# Designing an antibody against Helicobacter bilis virulence-associated protein D

Target, virulence-associated protein D: MSLSRKAINFDLSTNELKKHFNNTAEAYSQIKDFMLENGFTHRQYSGYASKEVMDDFSIELLTKRLSRKFTWLSTCVQNFDVTDIGEQHDLTHLFTDRTLQKDKNLIKQELKQ

Starting antibody Fv: VH: QVQLQQSGAELARPGASVKLSCKASGYTSTDSTSNWVKQRTGQGLEWIGEISMSSGYTYYNEKFKGKATLTADKSSSTAYMQLSSLTSEDSAVYFCTRTDFSSWTSPDEFSYWGQGTLVTVSA VL: QAVVTQESALTTSPGETVTLTCRSSTGANIKGYDVNWVQEKPDHLFTGLIGGDSNRTPGVPARFSGSLIGDKAALTITGAQTEDEAIYFCALWGAFSSVFGGGTKLTVL

Predicted structure:
């Protein structure tokens, strides 16, 4: 791990969660609130991405804080990983108006001729 | 047993820069962060920023970006803060604090404090 | 970035139990931070009391305890002593930033 933005993904055991929660969605809600407050954005499922660059010590410290804040996590976590990631690029606009996108490209090509 | 020794008082003119130091002793681990805190007379505490002693990576309070620059010398366990373009608003006592990531149960955030460094900016 | 609110002043007596509170006034989730309690005595003498919400710094008397209660953090002094007269700051320590409360002046009469 080095200086980069970080992505976190984890899996929790539903059977272990039920020992601590009547509604297991509450566990995911508590983790989400923690992650959002600590400068992460929620991805899909249990994925999170940091807004800022983090070093190795900062991500280890965040993990220590998470486990201390939610003592039930130690028995419920099945997998918890961190991945170094680069910049995020939003390409949604390439799908929301395919006709307009195509027309813009054709116009560019015609102007070059 | 952890002790933080800060550099001596600074008297500076507006527009100048000063560099404060904070040397730690009594640690059993090299992994830690140093934080800097500002206290103006009769006022509360403002967090300035944090530096990783191991990587040198920094986080700043937005208010102090461009004003404060944090650096570290891992080999001497010394953290530094440079204040630039000084104005009378920068006159304050500045504290360093140190955290330690040596154990899972350690009370690692603002546990250890230096004695403070007075910075006076006057024409 | 959280704005942290503390009682401005509290008065207690030797032997009494007193509780100081700390909360975000901007709705930030306090559970996302590590709560620290710091004591300031005359001549800018700062001592860390509690870190990680409830962990006492080595050498801090056992009468000091930290906890989270709902959306607040609490510092409880069980059996206050005259030397506990001081200003007490809470600090929220997060991944990218930290913020101090305004401090509570505790008077022990």
């Amino acid at each position: 791990m080095s200086l980069s933005r970080k992505a976190i993904n984890f899996d929790l055991s539903t059977n272990e969660l039920k020992k601590h929660f009547n509604n297991t969605a509450e566990a995911y809600s508590q983790i989400k609130d923690f992650m959002l407050e600590n400068g992460f954005t929620h991805r899909q499922y249990s994925g999170y991405a940091s807004k800022e660059v983090m070093d190795d010590f900062s991500i280890e410290l965040l993990t220590k804080r998470l486990s201390r804040k939610f003592t039930w996590l130690s028995t419920c976590v099945q997998n918890f990983d961190v991945t170094d990631i680069g910049e995020q690029h939003d390409l949604t606009h390439l799908f929301t108006d395919r006709t307009l996108q195509k027309d813009k490209n054709l116009i560019k090509q015609e102007l070059k001729q | 047993q952890v002790q933080l020794q800060q550099s001596g008082a600074e008297l500076a003119r507006p527009g100048a820069s000063v560099k404060l130091s904070c040397k730690a002793s009594g640690y059993t681990s090299t992994d830690s962060t140093s934080n800097w805190v500002k206290q103006r007379t009769g006022q509360g505490l403002e967090w300035i920023g944090e530096i990783s002693m191991s990587s040198g990576y920094t986080y700043y309070n937005e208010k102090f970006k461009g004003k404060a620059t944090l650096t570290a010398d891992k080999s001497s366990s010394t953290a530094y803060m440079q204040l630039s373009s000084l104005t009378s608003e920068d006159s304050a006592v500045y504290f360093c604090t140190r955290t330690d990531f040596s154990s899972w149960t350690s009370p690692d955030e603002f546990s250890y404090w230096g004695q403070g460094t007075l910075v006076t900016v006057s024409a | 970035q959280a704005v942290v609110t503390q009682e401005s002043a509290l008065t207690t007596s030797p032997g009494e139990t007193v509780t100081l509170t700390c909360r975000s006034s901007t709705g930030a989730n306090i559970k996302g931070y590590d709560v620290n309690w710091v004591q300031e005595k005359p001549d800018h003498l700062f001592t860390g009391l509690i870190g990680g919400d409830s962990n006492r710094t080595p050498g801090v008397p056992a009468r000091f305890s930290g906890s989270l209660i709902g959306d607040k953090a609490a510092l409880t002094i069980t059996g206050a002593q005259t030397e506990d007269e001081a200003i007490y700051f809470c600090a929220l320590w997060g991944a990218f930033s930290s913020v101090f409360g305004g401090g509570t002046k505790l008077t022990v009469l």

The target site includes a helical stretch bearing Asp33, Phe34, Glu37 and Asn38, and another running from Phe57 to Lys69, with hydrophobic residues followed by basic ones. Strand residues Phe40 and Ser50 and loop residues such as Leu3, Glu52 to Asp55, and Phe70 border them.

All structures and binding outcomes here are computed, not measured. HC and LC mark the antibody's heavy and light chains, each numbered sequentially, and residues without a chain label belong to the target. Each round modifies the baseline, the best design so far. The first baseline is the starting Fv, which has no reliably modelled position on the target.

## Round 1

Problem: HC S54M and Y59F, in CDR-H2, would impair predicted recognition of the target. True?

Solution: True, predicted recognition is impaired. Both substitutions give up a hydroxyl that could hydrogen bond, but neither design docks reliably, so contacts cannot explain the loss. The baseline stays.

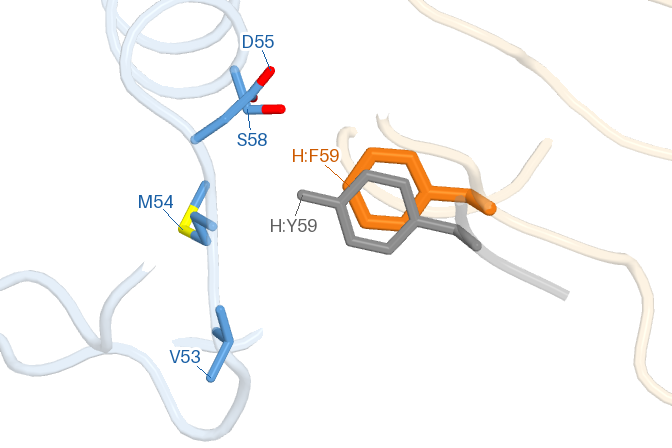
HC Y59F with target Val53, Met54, Asp55 and Ser58; in close-ups the old side chain is gray, the new one orange and the target blue. Each close-up shows one of several predicted models, with close polar atoms joined by dashes; a bond that most other predictions lack is treated as absent in the text.

## Round 2

Problem: True or false: LC Y33V and D34Y, in CDR-L1, would cost the binder some predicted binding.

Solution: True, predicted binding is lost. The aromatic ring moves one position along and a negative charge disappears. The placement remains uncertain, and the pair is dropped.

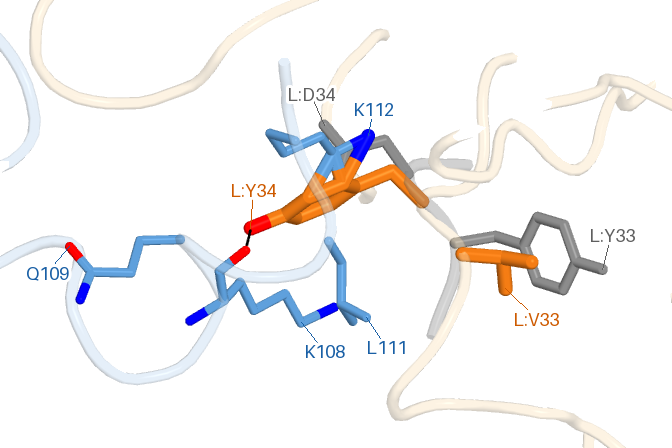
LC Y33V and D34Y with target Lys108, Gln109, Leu111 and Lys112, the old binder overlaid on the new pose.

## Round 3

Problem: Label the CDR-L1 variant LC K31H with G32K as a predicted gain, loss or neutral change.

Solution: Loss. The positive charge shifts along the loop, and a flexible glycine acquires a long side chain. No dependable contacts show which matters. Neither is kept.

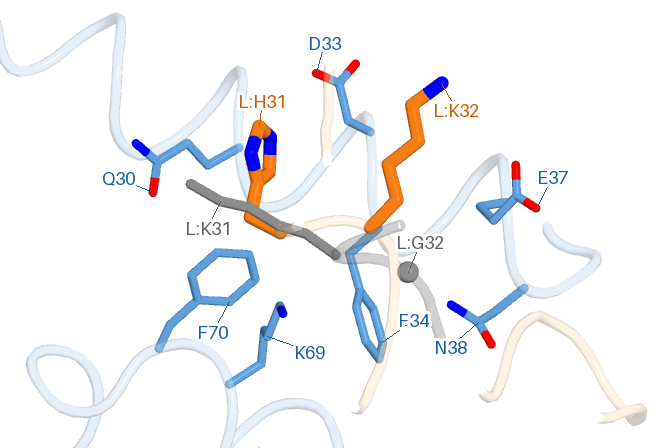
LC K31H and G32K with target residues including Phe34, Glu37, Asn38 and Lys69.

## Round 4

Problem: Do HC Y59R in CDR-H2 and F101Y in CDR-H3 give better predicted affinity than the baseline has?

Solution: No, predicted affinity is about equal. One trades a ring for a positive charge and the other adds a hydroxyl, yet the Fv still finds no definite position. The baseline stands.

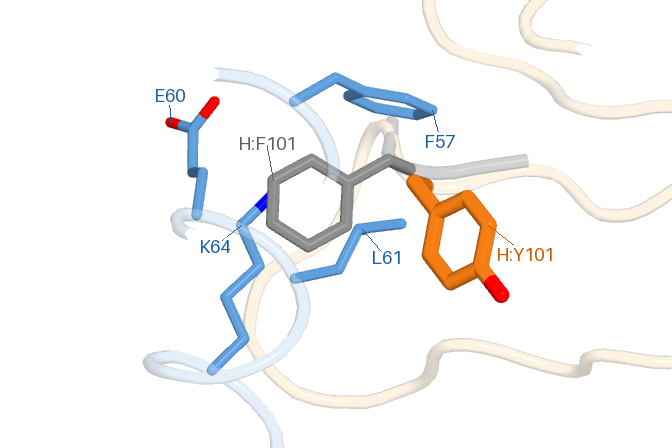
HC F101Y with target Phe57, Glu60, Leu61 and Lys64.

## Round 5

Problem: Could LC W93L and G94D, in CDR-L3, cost the binder some of its modelled grip?

Solution: Yes, the modelled grip loosens. A broad ring shrinks, and its neighbor gains charge while losing flexibility. Either might disturb the loop, but the docking is too uncertain to tell. Both are discarded.

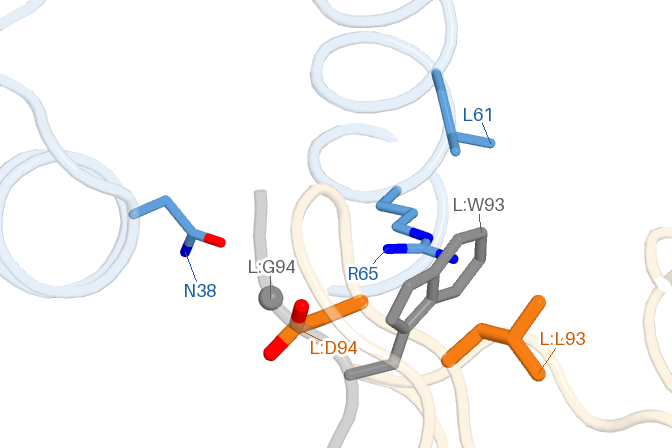
LC W93L and G94D with target Asn38, Leu61 and Arg65.

## Round 6

Problem: HC Y57S in CDR-H2, with LC G51D in the framework, would impair predicted recognition. True?

Solution: True, predicted recognition suffers. Serine offers much less surface than tyrosine, and aspartate may be hard to accommodate in place of a framework glycine. No trustworthy pose tests either idea, and the baseline stays.

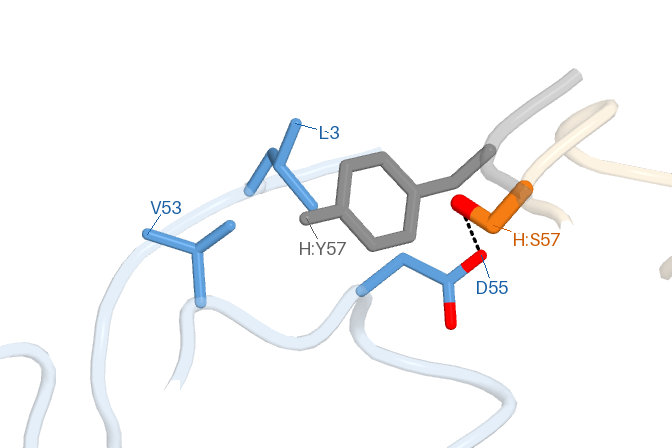
HC Y57S with target Leu3, Val53 and Asp55.

## Round 7

Problem: True or false: HC W104Y in CDR-H3, with LC Y33N in CDR-L1, would reduce predicted binding.

Solution: True, predicted binding falls. Both reduce the aromatic surface available for packing, although no specific lost contact can be identified. The pair is set aside.

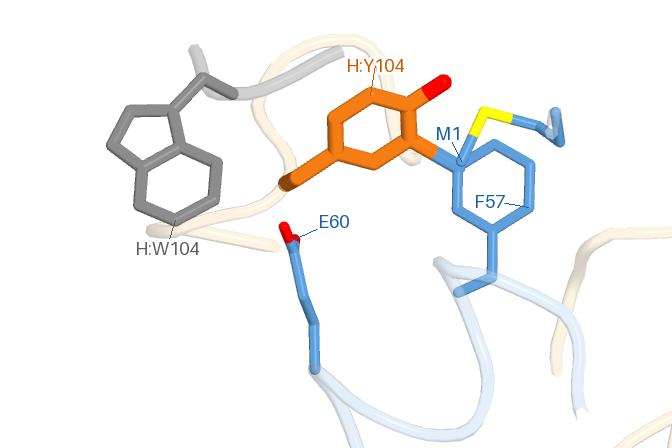
HC W104Y with target Met1, Phe57 and Glu60, the old binder overlaid on the new pose.

## Round 8

Problem: Label the CDR-L1 variant LC G32L with Y33D as a predicted gain, loss or neutral change.

Solution: Loss. The loop gains hydrophobic bulk at one position and swaps a ring for an acid at the next. Its placement is unresolved before and after, leaving the cause open. The baseline is unchanged.

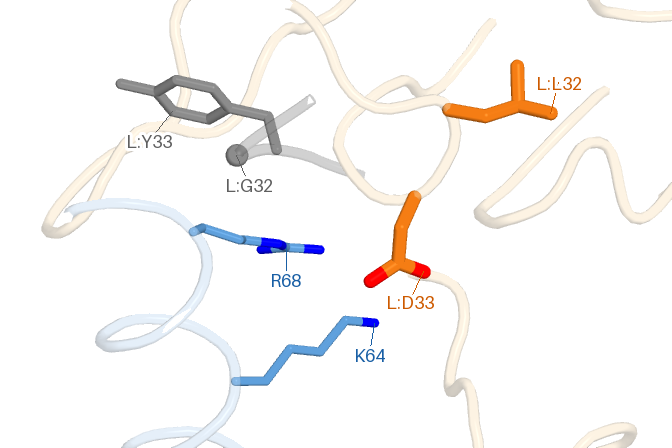
LC G32L and Y33D with target Lys64 and Arg68, the old binder overlaid on the new pose.

## Round 9

Problem: Does LC K31R, in CDR-L1, give better predicted affinity than the baseline has?

Solution: No, predicted affinity is about the same. The lysine has no reliable placement, while the arginine only grazes Gln30, Phe34, Lys69 and Phe70. Keeping the same charge and making such light contact plausibly changes little. Lysine stays.

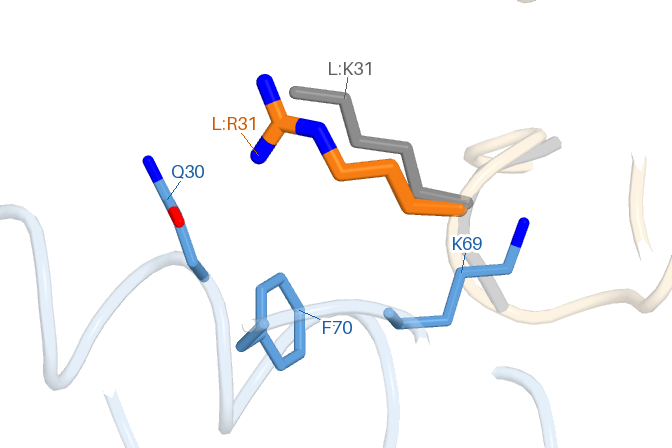
LC K31R with target Gln30, Lys69 and Phe70.

## Round 10

Problem: Could HC S55D in CDR-H2, with LC F96L in CDR-L3, weaken the modelled grip?

Solution: Yes, the modelled grip weakens. The first adds a negative charge, and the second replaces a flat ring with a smaller branched group. Without a credible complex, neither can be singled out, and neither is retained.

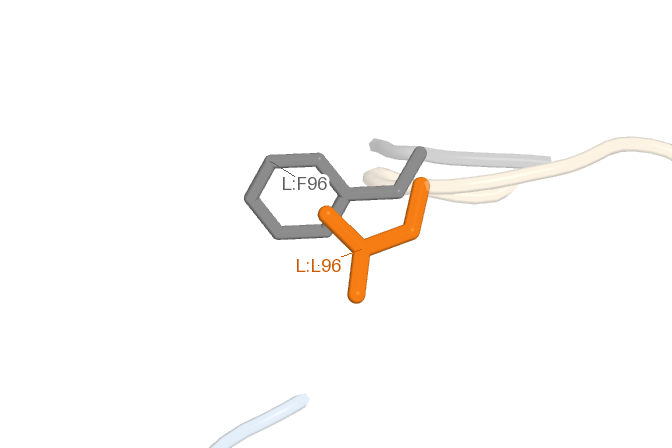
LC F96L, the old binder overlaid on the new pose, with no target residue near enough to draw.

## Round 11

Problem: LC G32A in CDR-L1, with LC F96D in CDR-L3, would impair predicted recognition. True?

Solution: True, predicted recognition declines. Alanine adds just a methyl group, whereas aspartate replaces a hydrophobic ring with a charge. The docking stays ambiguous and does not separate their effects. The baseline holds.

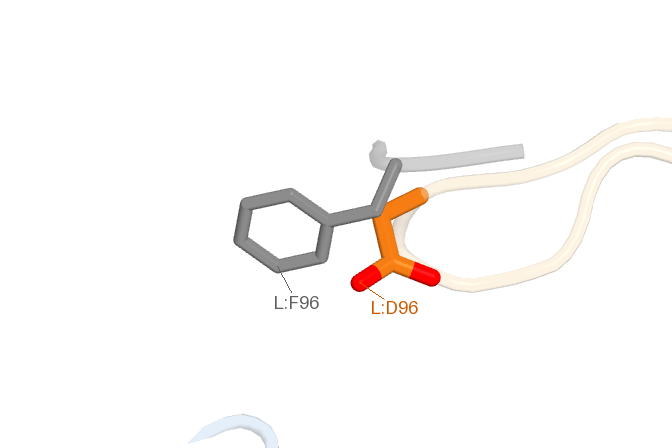
LC F96D, the old binder overlaid on the new pose, with no target residue near enough to draw.

## Round 12

Problem: True or false: LC D53T, in CDR-L2, would cost some predicted binding.

Solution: True, predicted binding drops. This lone substitution removes a carboxylate, which might otherwise complement the target's basic residues. That is an inference without a dependable pose behind it. Aspartate stays.

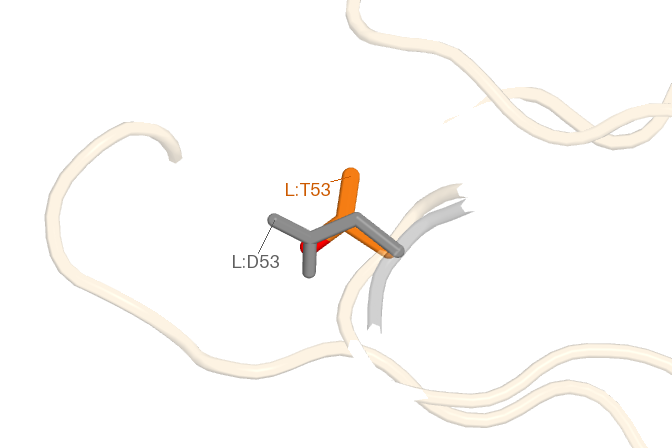
LC D53T, the old binder overlaid on the new pose, with no target residue near enough to draw.

## Round 13

Problem: Label HC S54H in CDR-H2, with LC Y33V in CDR-L1, as a predicted gain, loss or neutral change.

Solution: Loss, with no reliable contacts to explain it. Every variant replacing LC Tyr33, whether with valine, asparagine or aspartate, has fared worse. That suggests the tyrosine is useful, though each also carries a second substitution. The baseline remains.

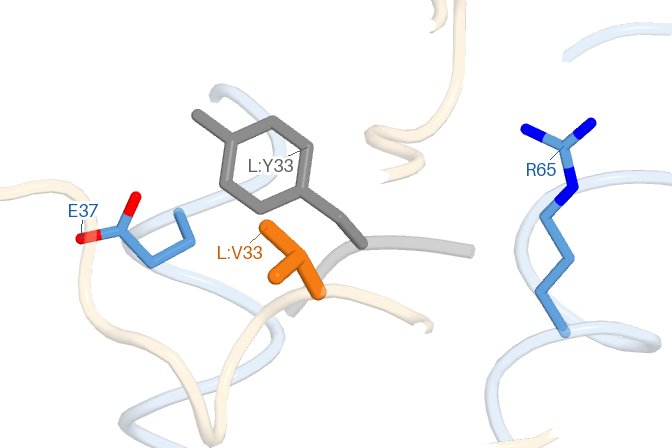
LC Y33V with target Glu37 and Arg65.

## Round 14

Problem: Do HC T105S in CDR-H3 and LC G32A in CDR-L1 give better predicted affinity than the baseline has?

Solution: Yes, far better predicted affinity. Where the baseline has no settled pose, LC Ala32 now rests against Phe34 and Glu37, and its backbone hydrogen bonds to Asn38. A methyl group may fit snugly against this helix while restricting the loop's flexibility. HC Ser105, a methyl smaller than threonine, makes no persistent target contact here, but could influence its own loop's shape.

Neither substitution is tested alone, so the credit is shared. The same alanine appears in the loss of round 11, so either F96D masks its benefit there or it needs T105S. Both substitutions enter the baseline.

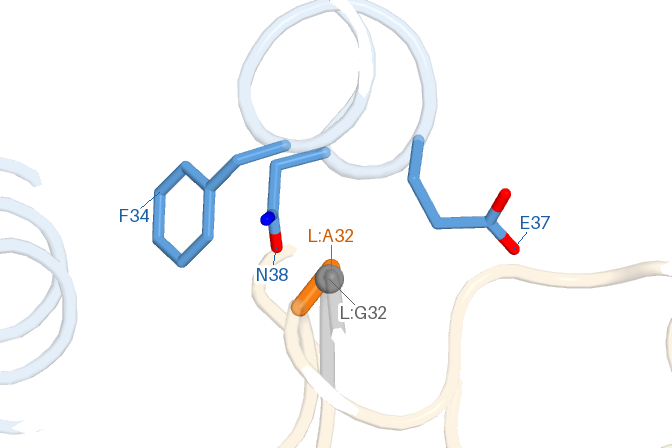
LC G32A with target Phe34, Glu37 and Asn38.

## Round 15

Problem: Could HC Y57Q, in CDR-H2, cost the binder some of its modelled grip?

Solution: No, the modelled grip tightens. The tyrosine lies against Leu3, Val53 and Asp55. Glutamine keeps the Leu3 and Val53 packing and adds a hydrogen bond to the Val53 backbone.

Its neighbors rearrange too. HC Ser52 hydrogen bonds to Asp55, and HC Ser55 packs against that residue. HC Tyr59 exchanges hydrogen bonds to Asp55 and Ser58 for one to the Val53 backbone, while HC Thr33 loses touch with Phe57.

A slimmer side chain that retains its reach may let CDR-H2 settle against this target loop. Serine in round 6 lacks that reach, although its partner substitution and different baseline blur the comparison. Glutamine is carried forward.

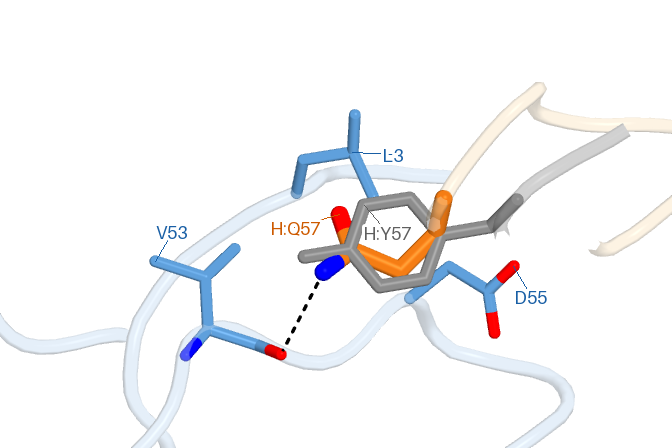
HC Y57Q with target Leu3, Val53 and Asp55.

## Round 16

Problem: HC S52I in CDR-H2, with HC D108N in CDR-H3, would impair predicted recognition. True?

Solution: Not true; predicted recognition improves. HC Ile52 gives up serine's hydrogen bond to Asp55 and instead packs against Asp55 and Phe57, whose ring suits a hydrophobic partner. HC position 108 loses its charge but has no lasting target contact in either form.

HC Gln57 now packs on Asp55, and HC Tyr59 both packs against and hydrogen bonds to Ser58. Both lose their bonds to the Val53 backbone. Closer packing may outweigh the lost bonds, but the isoleucine's contribution is not isolated. Both substitutions join the baseline.

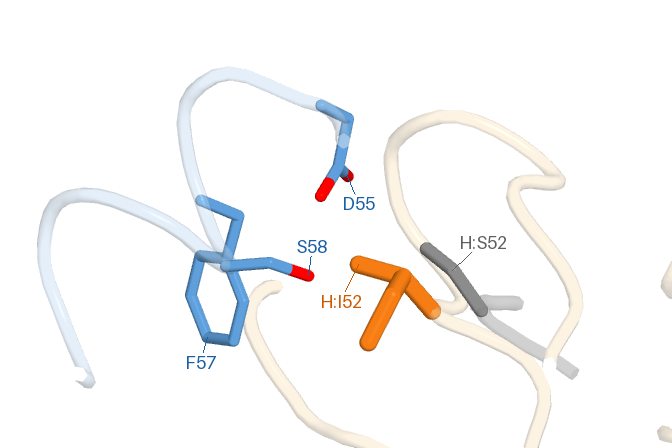
HC S52I with target Asp55, Phe57 and Ser58.

## Round 17

Problem: True or false: HC T99I, in CDR-H3, would cost some predicted binding.

Solution: True, predicted binding is lost. Neither threonine nor isoleucine steadily touches the target, so the effect is probably indirect, with the larger, nonpolar side chain shifting the loop. HC Glu109 gains salt bridges to Arg65 and Arg68. However, the baseline's hydrogen bond between the HC Ser105 backbone and Arg68 disappears, as does the packing of HC Gln57 on Asp55 and HC Tyr59 on Ser58. The new charge pairs apparently fail to compensate, and threonine stays.

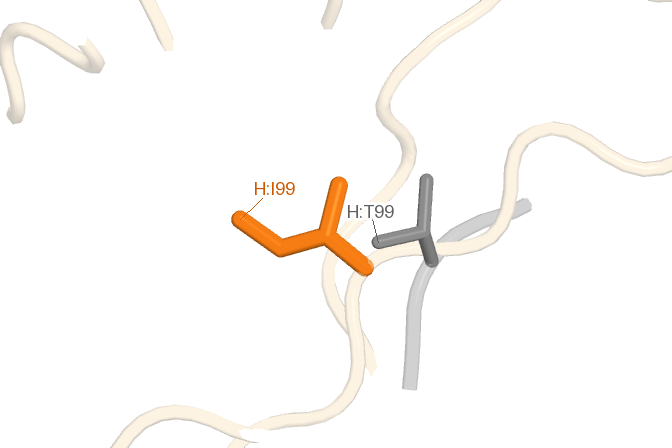
HC T99I, with no target residue near enough to draw.

## What the target wants from a binder

The best design comes from round 16 and carries HC S52I, Y57Q, T105S and D108N, plus LC G32A. Its predicted binding is far better than that of the starting Fv, and its interface is modelled with confidence.

Final sequence: VH: QVQLQQSGAELARPGASVKLSCKASGYTSTDSTSNWVKQRTGQGLEWIGEIIMSSGQTYYNEKFKGKATLTADKSSSTAYMQLSSLTSEDSAVYFCTRTDFSSWSSPNEFSYWGQGTLVTVSA VL: QAVVTQESALTTSPGETVTLTCRSSTGANIKAYDVNWVQEKPDHLFTGLIGGDSNRTPGVPARFSGSLIGDKAALTITGAQTEDEAIYFCALWGAFSSVFGGGTKLTVL

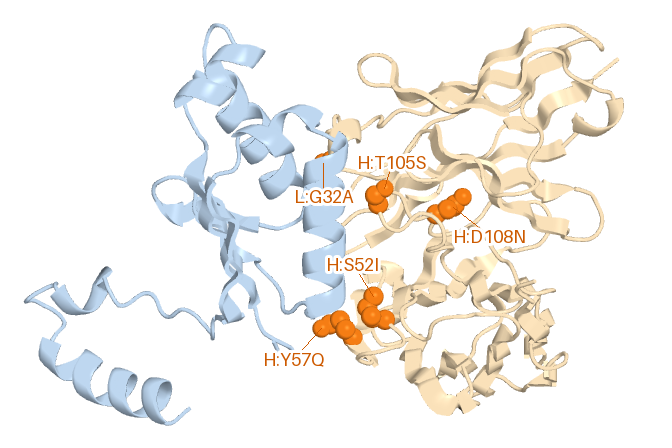
The whole final complex, with the target pale blue, the binder pale orange and side chains that differ from the start as orange spheres.

Around Phe34, Glu37 and Asn38, the predictions favor a close fit with backbone hydrogen bonding. Small LC Ala32 sits here, in a design that also has HC Ser105. LC Tyr33 packs against and hydrogen bonds to Glu37, the backbones of LC Asn29 and LC Ala95 bond to Glu37 and Asn38 respectively, and LC Phe96 covers Asn38, Gly39, Glu52 and Met54.

At the basic patch, they favor keeping the light chain's acids. LC Asp34 forms salt bridges with Arg65, Arg68 and Lys69, and LC Asp53 pairs with Lys69. The backbones of LC Trp93 and HC Ser105 add hydrogen bonds to Arg65 and Arg68 respectively.

Along the neighboring helical surface, they favor hydrophobic packing: HC Ile52 and HC Phe101 on Phe57, HC Phe101 and LC Trp93 on Leu61, and HC Trp104 on Lys64. Around Met54, Asp55 and Ser58, they favor side chains that are polar but can also pack, namely HC Ser55, HC Gln57 and HC Tyr59.

The clearest substitutions to avoid are LC D53T and HC T99I, each predicted to weaken binding on its own. Paired substitutions also caution, less firmly, against bulky residues at LC position 32, an acid at HC position 55 beside the target's Asp55, and losing LC Asp34 or the rings of LC Tyr33, Trp93 and Phe96. Overall, the predictions favor preserving the fit across both chains over adding salt bridges at its expense.